# Side-chain changes in a nanobody against a DUF3343 protein

The target is a bacterial DUF3343 domain-containing protein.

Target sequence: MESNVLYLFKNTRAVILAQKSIIKLNLKCLIIPVPRTISSECGMCIETKKSNEELIDKTLDELGIYYHKK

Starting nanobody, numbered sequentially along its chain: QVQLVESGGGSVQPGGSLRLSCVVSGYTSGINSIGWFRQVPGKGLEWVSGIGVVSDYTYYADSVKGRFTISQDNAKNTVYLQMNSLKPEDTAMYYCAALVVDYEEDTQYWYWGKGTQVTVSS

A model of the two together, with the target as the first chain:
Amino acid sequence: MESNVLYLFKNTRAVILAQKSIIKLNLKCLIIPVPRTISSECGMCIETKKSNEELIDKTLDELGIYYHKK
Amino acid sequence: QVQLVESGGGSVQPGGSLRLSCVVSGYTSGINSIGWFRQVPGKGLEWVSGIGVVSDYTYYADSVKGRFTISQDNAKNTVYLQMNSLKPEDTAMYYCAALVVDYEEDTQYWYWGKGTQVTVSS
């Protein structure tokens, strides 16, 4: 079954840069508010399909963008 | 600059259905996604569902998965939320919201509608 993965970032700039790079890979994702079950603070994260994880990880690592996955 | 107008709210018995509409107008360049927050009295806002306007990627909160369906009709600049199998806990003010991203300034903004009430009760 295909599942989702969340990418969490330290600030808005990182979310936006990450989304831009994911779009350039022709992968689908969505910027969403961080779920309250993960954090009580306001913030944004990126949801995408788990099948995209390997390519996204490689790309973010190459760009020097720090992230956490859930 | 972006205007969002919700419709389709109302009262329904448990197990019923409603379809919310959100008509988007004004300067729509830069809209990343459109979706729905809801506000239950005594609780915070919940991002219920959203759709990427270019990608068609859909998001659903766990509380509504399998019951709600988001869709868009680009020809009508409208986003729909089909709400099936409604429960009393779905009672809330539902707000259409659009996320706009400015890639030059690395900023994001939400534009909000005025909301439409959904009430699920016997």

All structures and binding effects here are model predictions, so experiments might show something different.

## Trial 1: Leucine in place of Asn32, isoleucine in place of Trp110

In the starting nanobody, our first template, Asn32 in CDR1 hydrogen-bonds to target Gln19, while Trp110 in CDR3 rests against target Pro33 and Met44. How do branched hydrocarbons compare?

Prediction: The pair scores far below the template. No reliable bound structure emerges, leaving the cause unclear.

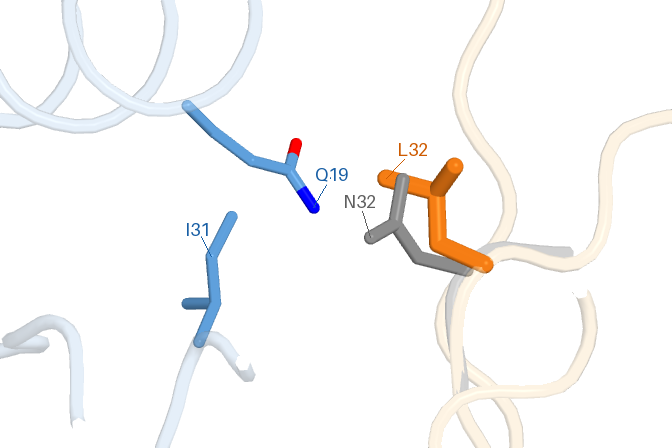
Leucine (orange) in place of Asn32 (gray), overlaid on the template's pose beside target Gln19 and Ile31 (blue). Throughout, dashed lines are the polar contacts of just the one model drawn; the text follows the consensus of the predictions, so the two can differ.

## Trial 2: Methionine in place of Asn32, phenylalanine in place of Tyr57

Tyr57 in CDR2 lies across target residues 28–30 and 47–49, hydrogen-bonding to target Asn4 and Glu47. What follows from removing its hydroxyl along with the amide that meets target Gln19?

Prediction: Computed binding goes down steeply, again without a dependable pose. Lost hydrogen bonding at either position could contribute.

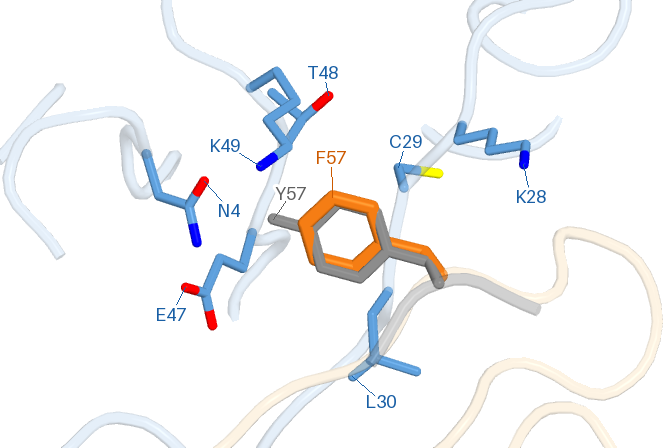
Phenylalanine in place of Tyr57, near target Asn4, Lys28 and Glu47.

## Trial 3: Aspartate in place of Ser55, leucine in place of Asp106

Ser55 in CDR2 touches target Lys28 and makes a backbone hydrogen bond to it. Asp106 in CDR3 forms a salt bridge with target Arg13. What if the negative charge switches loops?

Prediction: The pair is predicted to be advantageous and joins the template. Leu106 lies against Arg13, Ile16 and Leu17 on a target helix, while Asp55 touches target Lys28 and hydrogen-bonds to the backbone of target Cys29. Burying nonpolar surface may outweigh the salt bridge, though either change could be responsible.

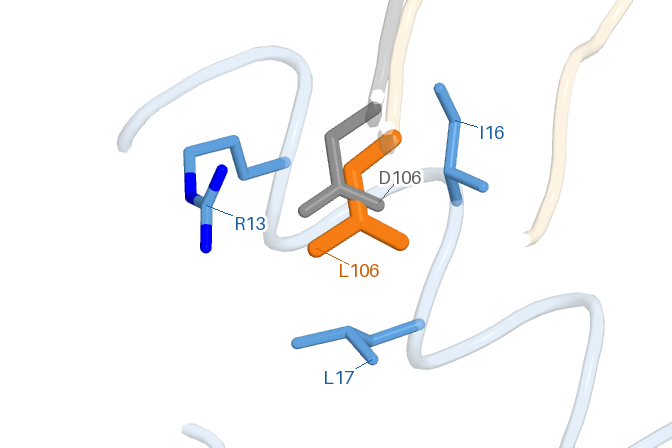
Leucine in place of Asp106, beside target Arg13, Ile16 and Leu17.

## Trial 4: Glutamine in place of Glu105

Glu105 in CDR3 only grazes target Arg13. Does its charge matter?

Prediction: The change is predicted to be tolerated, and the template stays. Glutamine is equally peripheral, which probably explains the similar result.

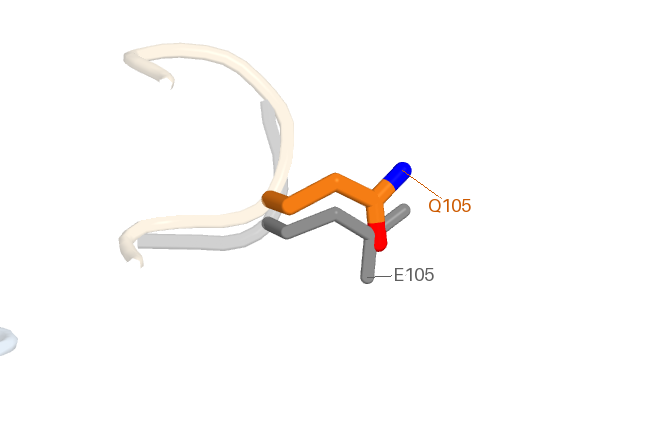
Glutamine in place of Glu105, with no target residue near enough to draw.

## Trial 5: Phenylalanine in place of Tyr59, isoleucine in place of Leu106

Tyr59 in CDR2 meets target Ile32 and Glu47, and Leu106 covers target Arg13, Ile16 and Leu17. How do close chemical relatives fare?

Prediction: The variant scores below the template. Both positions keep their partners, so the contacts do not explain the decline.

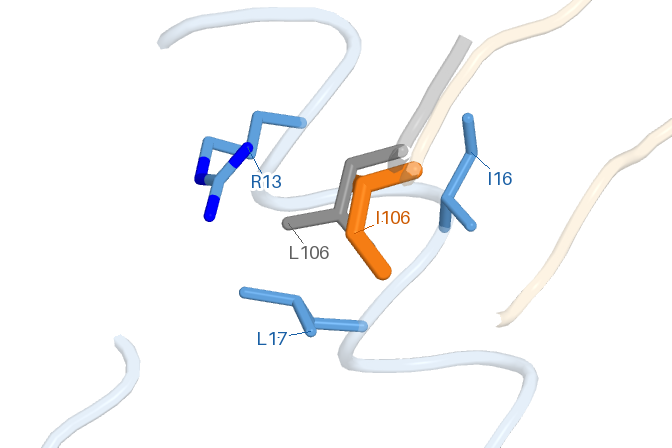
Isoleucine in place of Leu106, beside target Arg13, Ile16 and Leu17.

## Trial 6: Alanine in place of Tyr57

The nanobody's Tyr57 spans target residues 28–30 and 47–49. What happens when its side chain shrinks to a methyl group?

Prediction: Computed binding goes down sharply. Ala57 reaches only target Lys28. The nanobody's Tyr59 picks up some of the vacated surface but lets go of target Ile32, and apparently cannot make up for the missing ring.

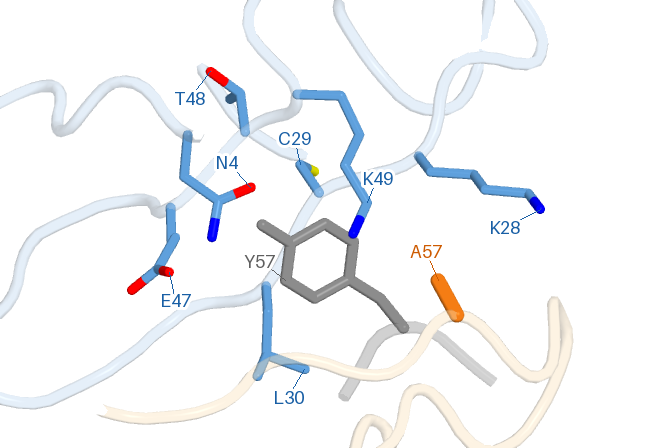
Alanine in place of Tyr57, near target Lys28, Leu30 and Glu47.

## Trial 7: Isoleucine in place of both Thr58 and Leu99

Thr58 in CDR2 brushes target Glu47, while Leu99 in CDR3 sits against target Ile31. Does isoleucine suit these sites?

Prediction: The pair is predicted to be severely damaging. Ile58 has no stable contact, and Ile99 only skims target Ile31 and Met44. Branching nearer the backbone may spoil the fit at 99, although position 58 could also contribute.

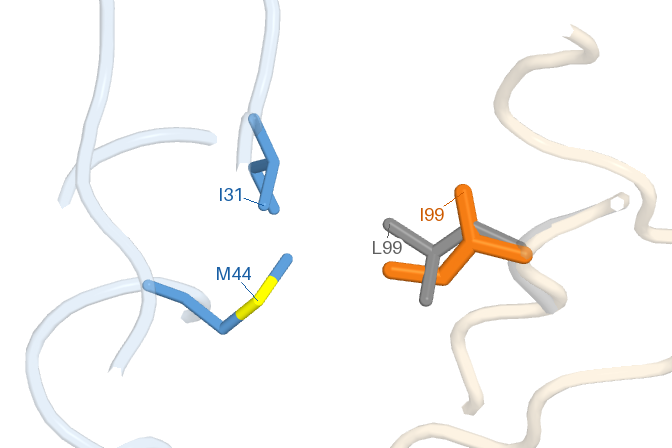
Isoleucine in place of Leu99, near target Ile31 and Met44.

## Trial 8: Methionine in place of Gln108

Gln108 in CDR3 leans on target Thr12. What does a nonpolar chain of similar length do here?

Prediction: Computed binding goes up, and Met108 enters the template. It touches the target's helical Thr12, Val15 and Ile16, plus Ile31 and Met44 on the strands. This flexible side chain probably fills a hydrophobic hollow that suits an amide less well. The gain comes even though the nanobody's Asn32 loses its hydrogen bond.

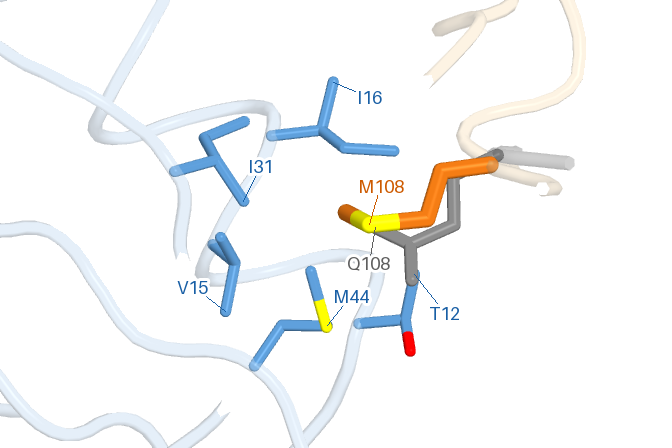
Methionine in place of Gln108, among target Thr12, Val15, Ile16, Ile31 and Met44.

## Trial 9: Arginine in place of Thr58

The nanobody's Thr58 lies just within reach of target Glu47. What does a positive charge bring?

Prediction: Computed binding holds about level, and the template keeps threonine. Arg58 makes the same glancing contact, with no salt bridge. A nearby opposite charge does not guarantee pairing.

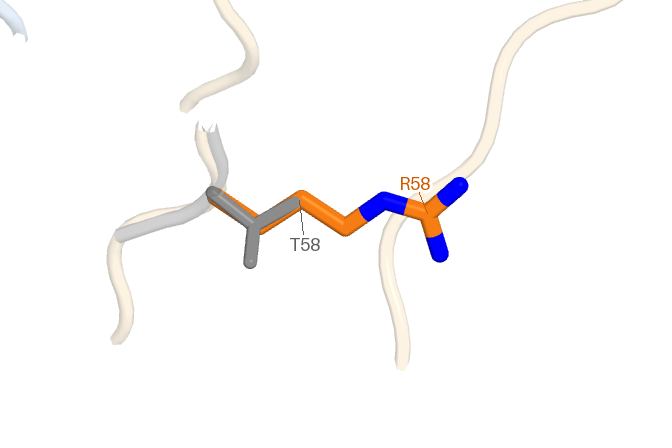
Arginine in place of Thr58, with no target residue near enough to draw.

## Trial 10: Threonine in place of Asp55, methionine in place of Leu99

In this template, Asp55 makes backbone-mediated hydrogen bonds with target Lys28 and Cys29, and Leu99 contacts target Ile31 and Met44. How do the replacements compare?

Prediction: Together they score below the template. Thr55 touches target Lys28 without those bonds, and Met99 retains only target Ile31. Either loss might matter.

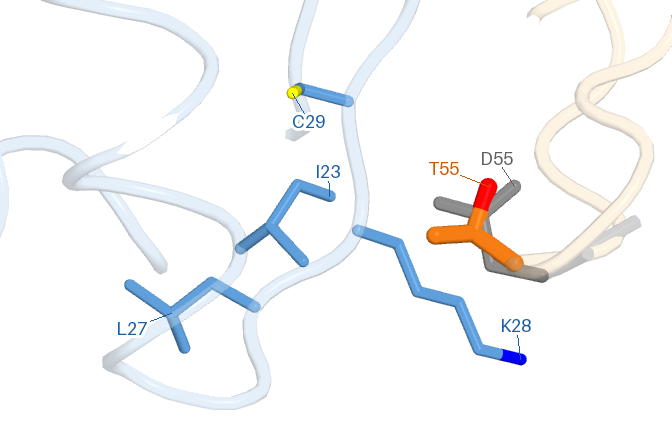
Threonine in place of Asp55, near target Lys28 and Cys29.

## Trial 11: Tyrosine in place of Leu106, valine in place of Thr107

In CDR3, Leu106 covers target Arg13, Ile16 and Leu17, while Thr107 skirts target Thr12 and Ile16. What comes of a ring and a less polar neighbor?

Prediction: The pair scores about level with the template and is not kept. Tyr106 preserves the packing and hydrogen-bonds to target Lys20, while Val107 stays marginal. The new bond may merely replace one with water.

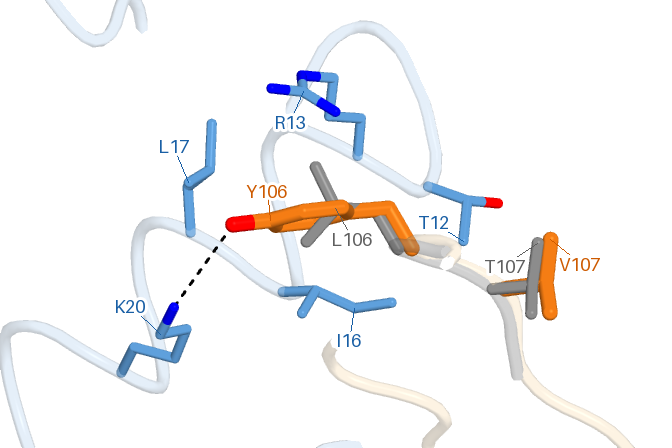
Tyrosine in place of Leu106 and valine in place of Thr107, near target Thr12, Ile16 and Lys20.

## Trial 12: Glutamine in place of Tyr57, tyrosine in place of Glu105

The nanobody's Tyr57 combines broad packing with a hydrogen bond to target Glu47, whereas Glu105 hardly reaches target Arg13. What if one site loses a ring and the other gains one?

Prediction: The design scores far below the template. Gln57 touches only target Lys28, and Tyr105 finds no lasting partner. The resemblance to the alanine trial suggests position 57 is the main cause.

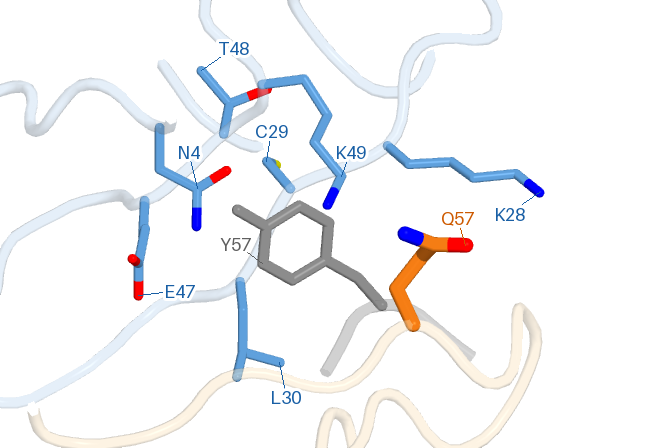
Glutamine in place of Tyr57, near target Lys28, Leu30 and Glu47.

## Trial 13: Glutamine in place of both Tyr57 and Trp110

These nanobody rings cover separate patches, Tyr57 around target Leu30 and Glu47, and Trp110 at target Pro33 and Met44. How do amides perform there?

Prediction: Computed binding goes down by a wide margin. Gln57 again keeps only target Lys28, and Gln110 makes no persistent contact. Lost packing at one or both sites is the likely reason.

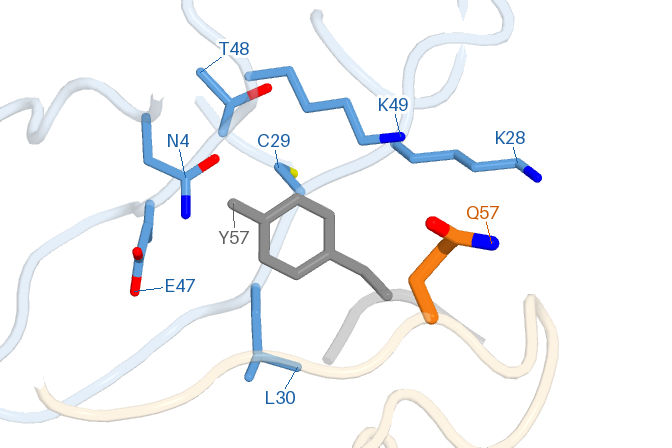
Glutamine in place of Tyr57, beside target residues 28–30 and 47–49.

## Trial 14: Asparagine in place of Thr58, phenylalanine in place of Tyr103

Thr58 grazes target Glu47. Tyr103 in CDR3 rests on target Ile16 and Lys20 and hydrogen-bonds to target Gln19. What is the effect of replacing both?

Prediction: The variant scores above the template and takes over that role. Phe103 gives up the hydrogen bond but extends its packing to target Ile23, while the nanobody's Asn32 regains its bond to target Gln19. Asn58 only brushes target Leu30. A better hydrophobic fit on the helix is plausible, but neither change is tested alone.

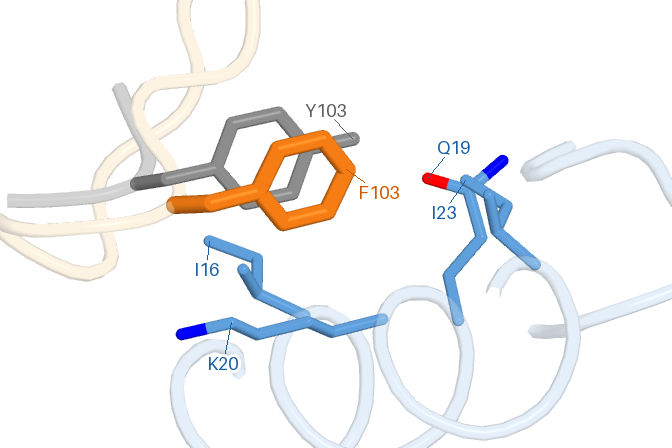
Phenylalanine in place of Tyr103, beside target Ile16, Gln19, Lys20 and Ile23.

## Trial 15: Methionine in place of Tyr57

The nanobody's Tyr57 still spans target residues 28–30 and 47–49, hydrogen-bonding to target Glu47. Does a flexible hydrophobic chain suit this surface?

Prediction: The change is predicted to be highly damaging. Met57 keeps most of the packing but lacks the hydrogen bond and misses target Lys49, while the nanobody's Tyr59 loses target Asn4. The site seems to need a flat ring, a polar tip, or both.

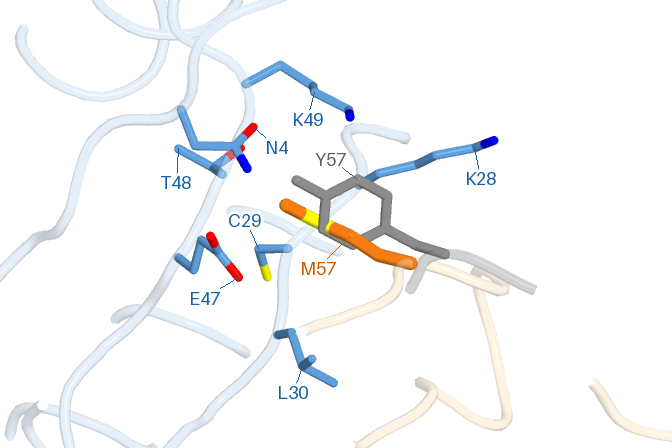
Methionine in place of Tyr57, near target Asn4, Glu47 and Lys49.

## Trial 16: Serine in place of Asn32, isoleucine in place of Phe103

Asn32 bonds to target Gln19, and Phe103 lies along target Ile16, Lys20 and Ile23. How do smaller side chains fare?

Prediction: They score far below the template. Ser32 preserves the hydrogen bond, but Ile103 reaches only target Lys20, suggesting that reduced coverage of the helix contributes.

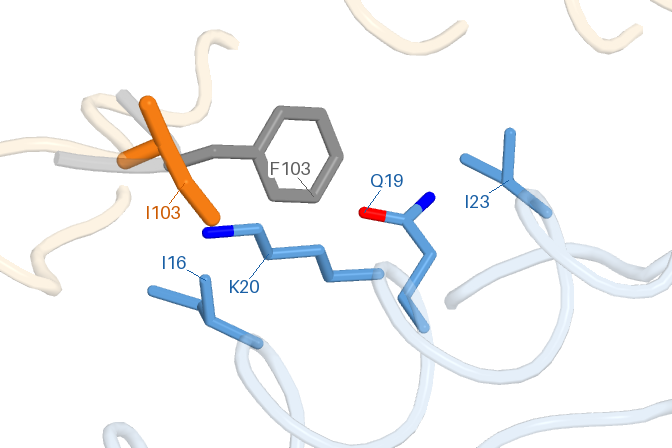
Isoleucine in place of Phe103, near target Ile16, Lys20 and Ile23.

## Trial 17: Tyrosine in place of Asn32, lysine in place of Val101

Asn32 partners target Gln19, while Val101 in CDR3 touches target Ile16. What do larger side chains do?

Prediction: Computed binding goes down drastically. Crowding, or a charge against nonpolar surface, could be the cause, but there is no trustworthy pose to check.

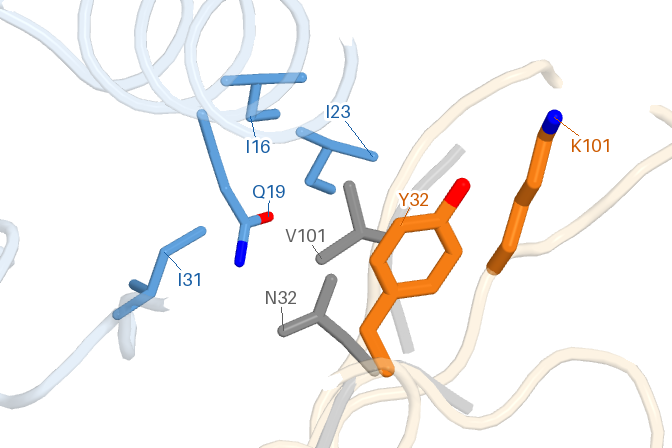
Tyrosine in place of Asn32 and lysine in place of Val101, overlaid on the template's pose near target Ile16 and Gln19.

## Trial 18: Threonine in place of Asp55, tyrosine in place of Phe103

Asp55 now simply rests against target Lys28, and Phe103 against target Ile16, Lys20 and Ile23. What if each position carries a hydroxyl?

Prediction: The pair is predicted to be damaging. Tyr103 trades target Ile23 for a hydrogen bond to target Gln19. Thr55 gains target Ile23 and a bond to the backbone of target Cys29, so the contacts offer no simple explanation.

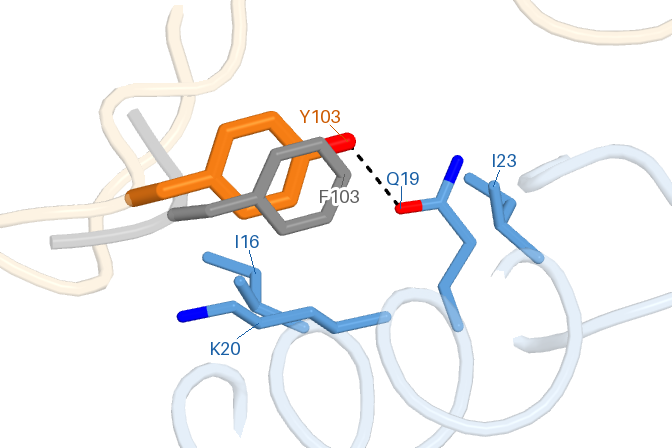
Tyrosine in place of Phe103, beside target Ile16, Gln19, Lys20 and Ile23.

## Trial 19: Serine in place of Gly52, threonine in place of Asp55

Gly52 in CDR2 lightly touches target Leu30, and Asp55 meets target Lys28. How does this pairing compare?

Prediction: It scores below the template. Ser52 only skims target Cys29 and Leu30, while Thr55 hydrogen-bonds to the target backbone. Every variant with Thr55 declines, perhaps from losing negative charge beside target Lys28, but each carries another change too.

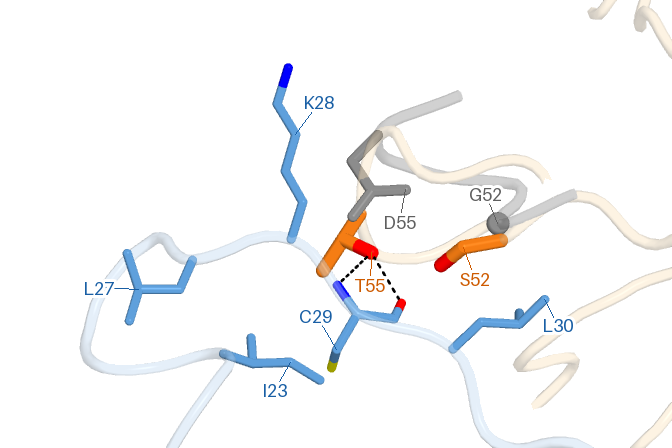
Serine in place of Gly52 and threonine in place of Asp55, near target Lys28, Cys29 and Leu30.

## The final design

The best design carries Asp55, Asn58, Phe103, Leu106 and Met108 from trials 3, 8 and 14. It scores far above the starting nanobody, with a confidently predicted interface.

Final sequence: QVQLVESGGGSVQPGGSLRLSCVVSGYTSGINSIGWFRQVPGKGLEWVSGIGVVDDYNYYADSVKGRFTISQDNAKNTVYLQMNSLKPEDTAMYYCAALVVDFEELTMYWYWGKGTQVTVSS

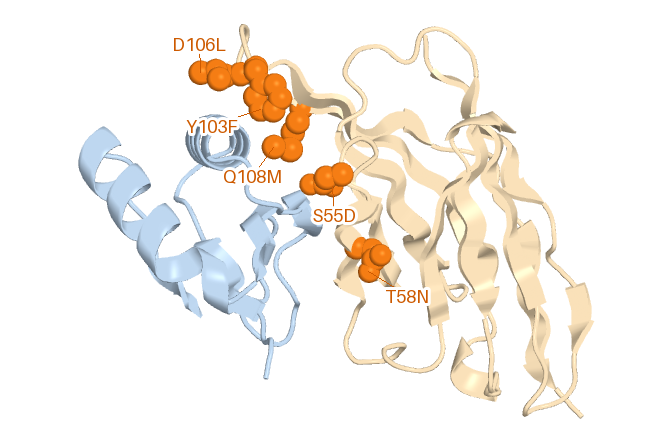
The final complex, with the target pale blue, the nanobody pale orange and the changed side chains as orange spheres.

## What this target wants from a binder

The predictions favor hydrophobic CDR3 side chains around the target helix bearing Ile16. Methionine at nanobody position 108 is the only gain shown by a lone change. Phe103 and Leu106 each arrive in advantageous pairs, and tyrosine appears tolerated at 106.

Across target residues 28–30 and 47–49, the predictions strongly favor the nanobody's Tyr57, since every variant without it scores far lower. Paired changes give weaker support for keeping its polar Asn32, acidic Asp55, aromatic Tyr59 and Trp110, and aliphatic Leu99 and Val101.

They argue against replacing interface rings with nonaromatic chains, or enlarging positions 32 and 101 together. Altering charge at the nanobody's peripheral positions 58 and 105 does little for computed binding.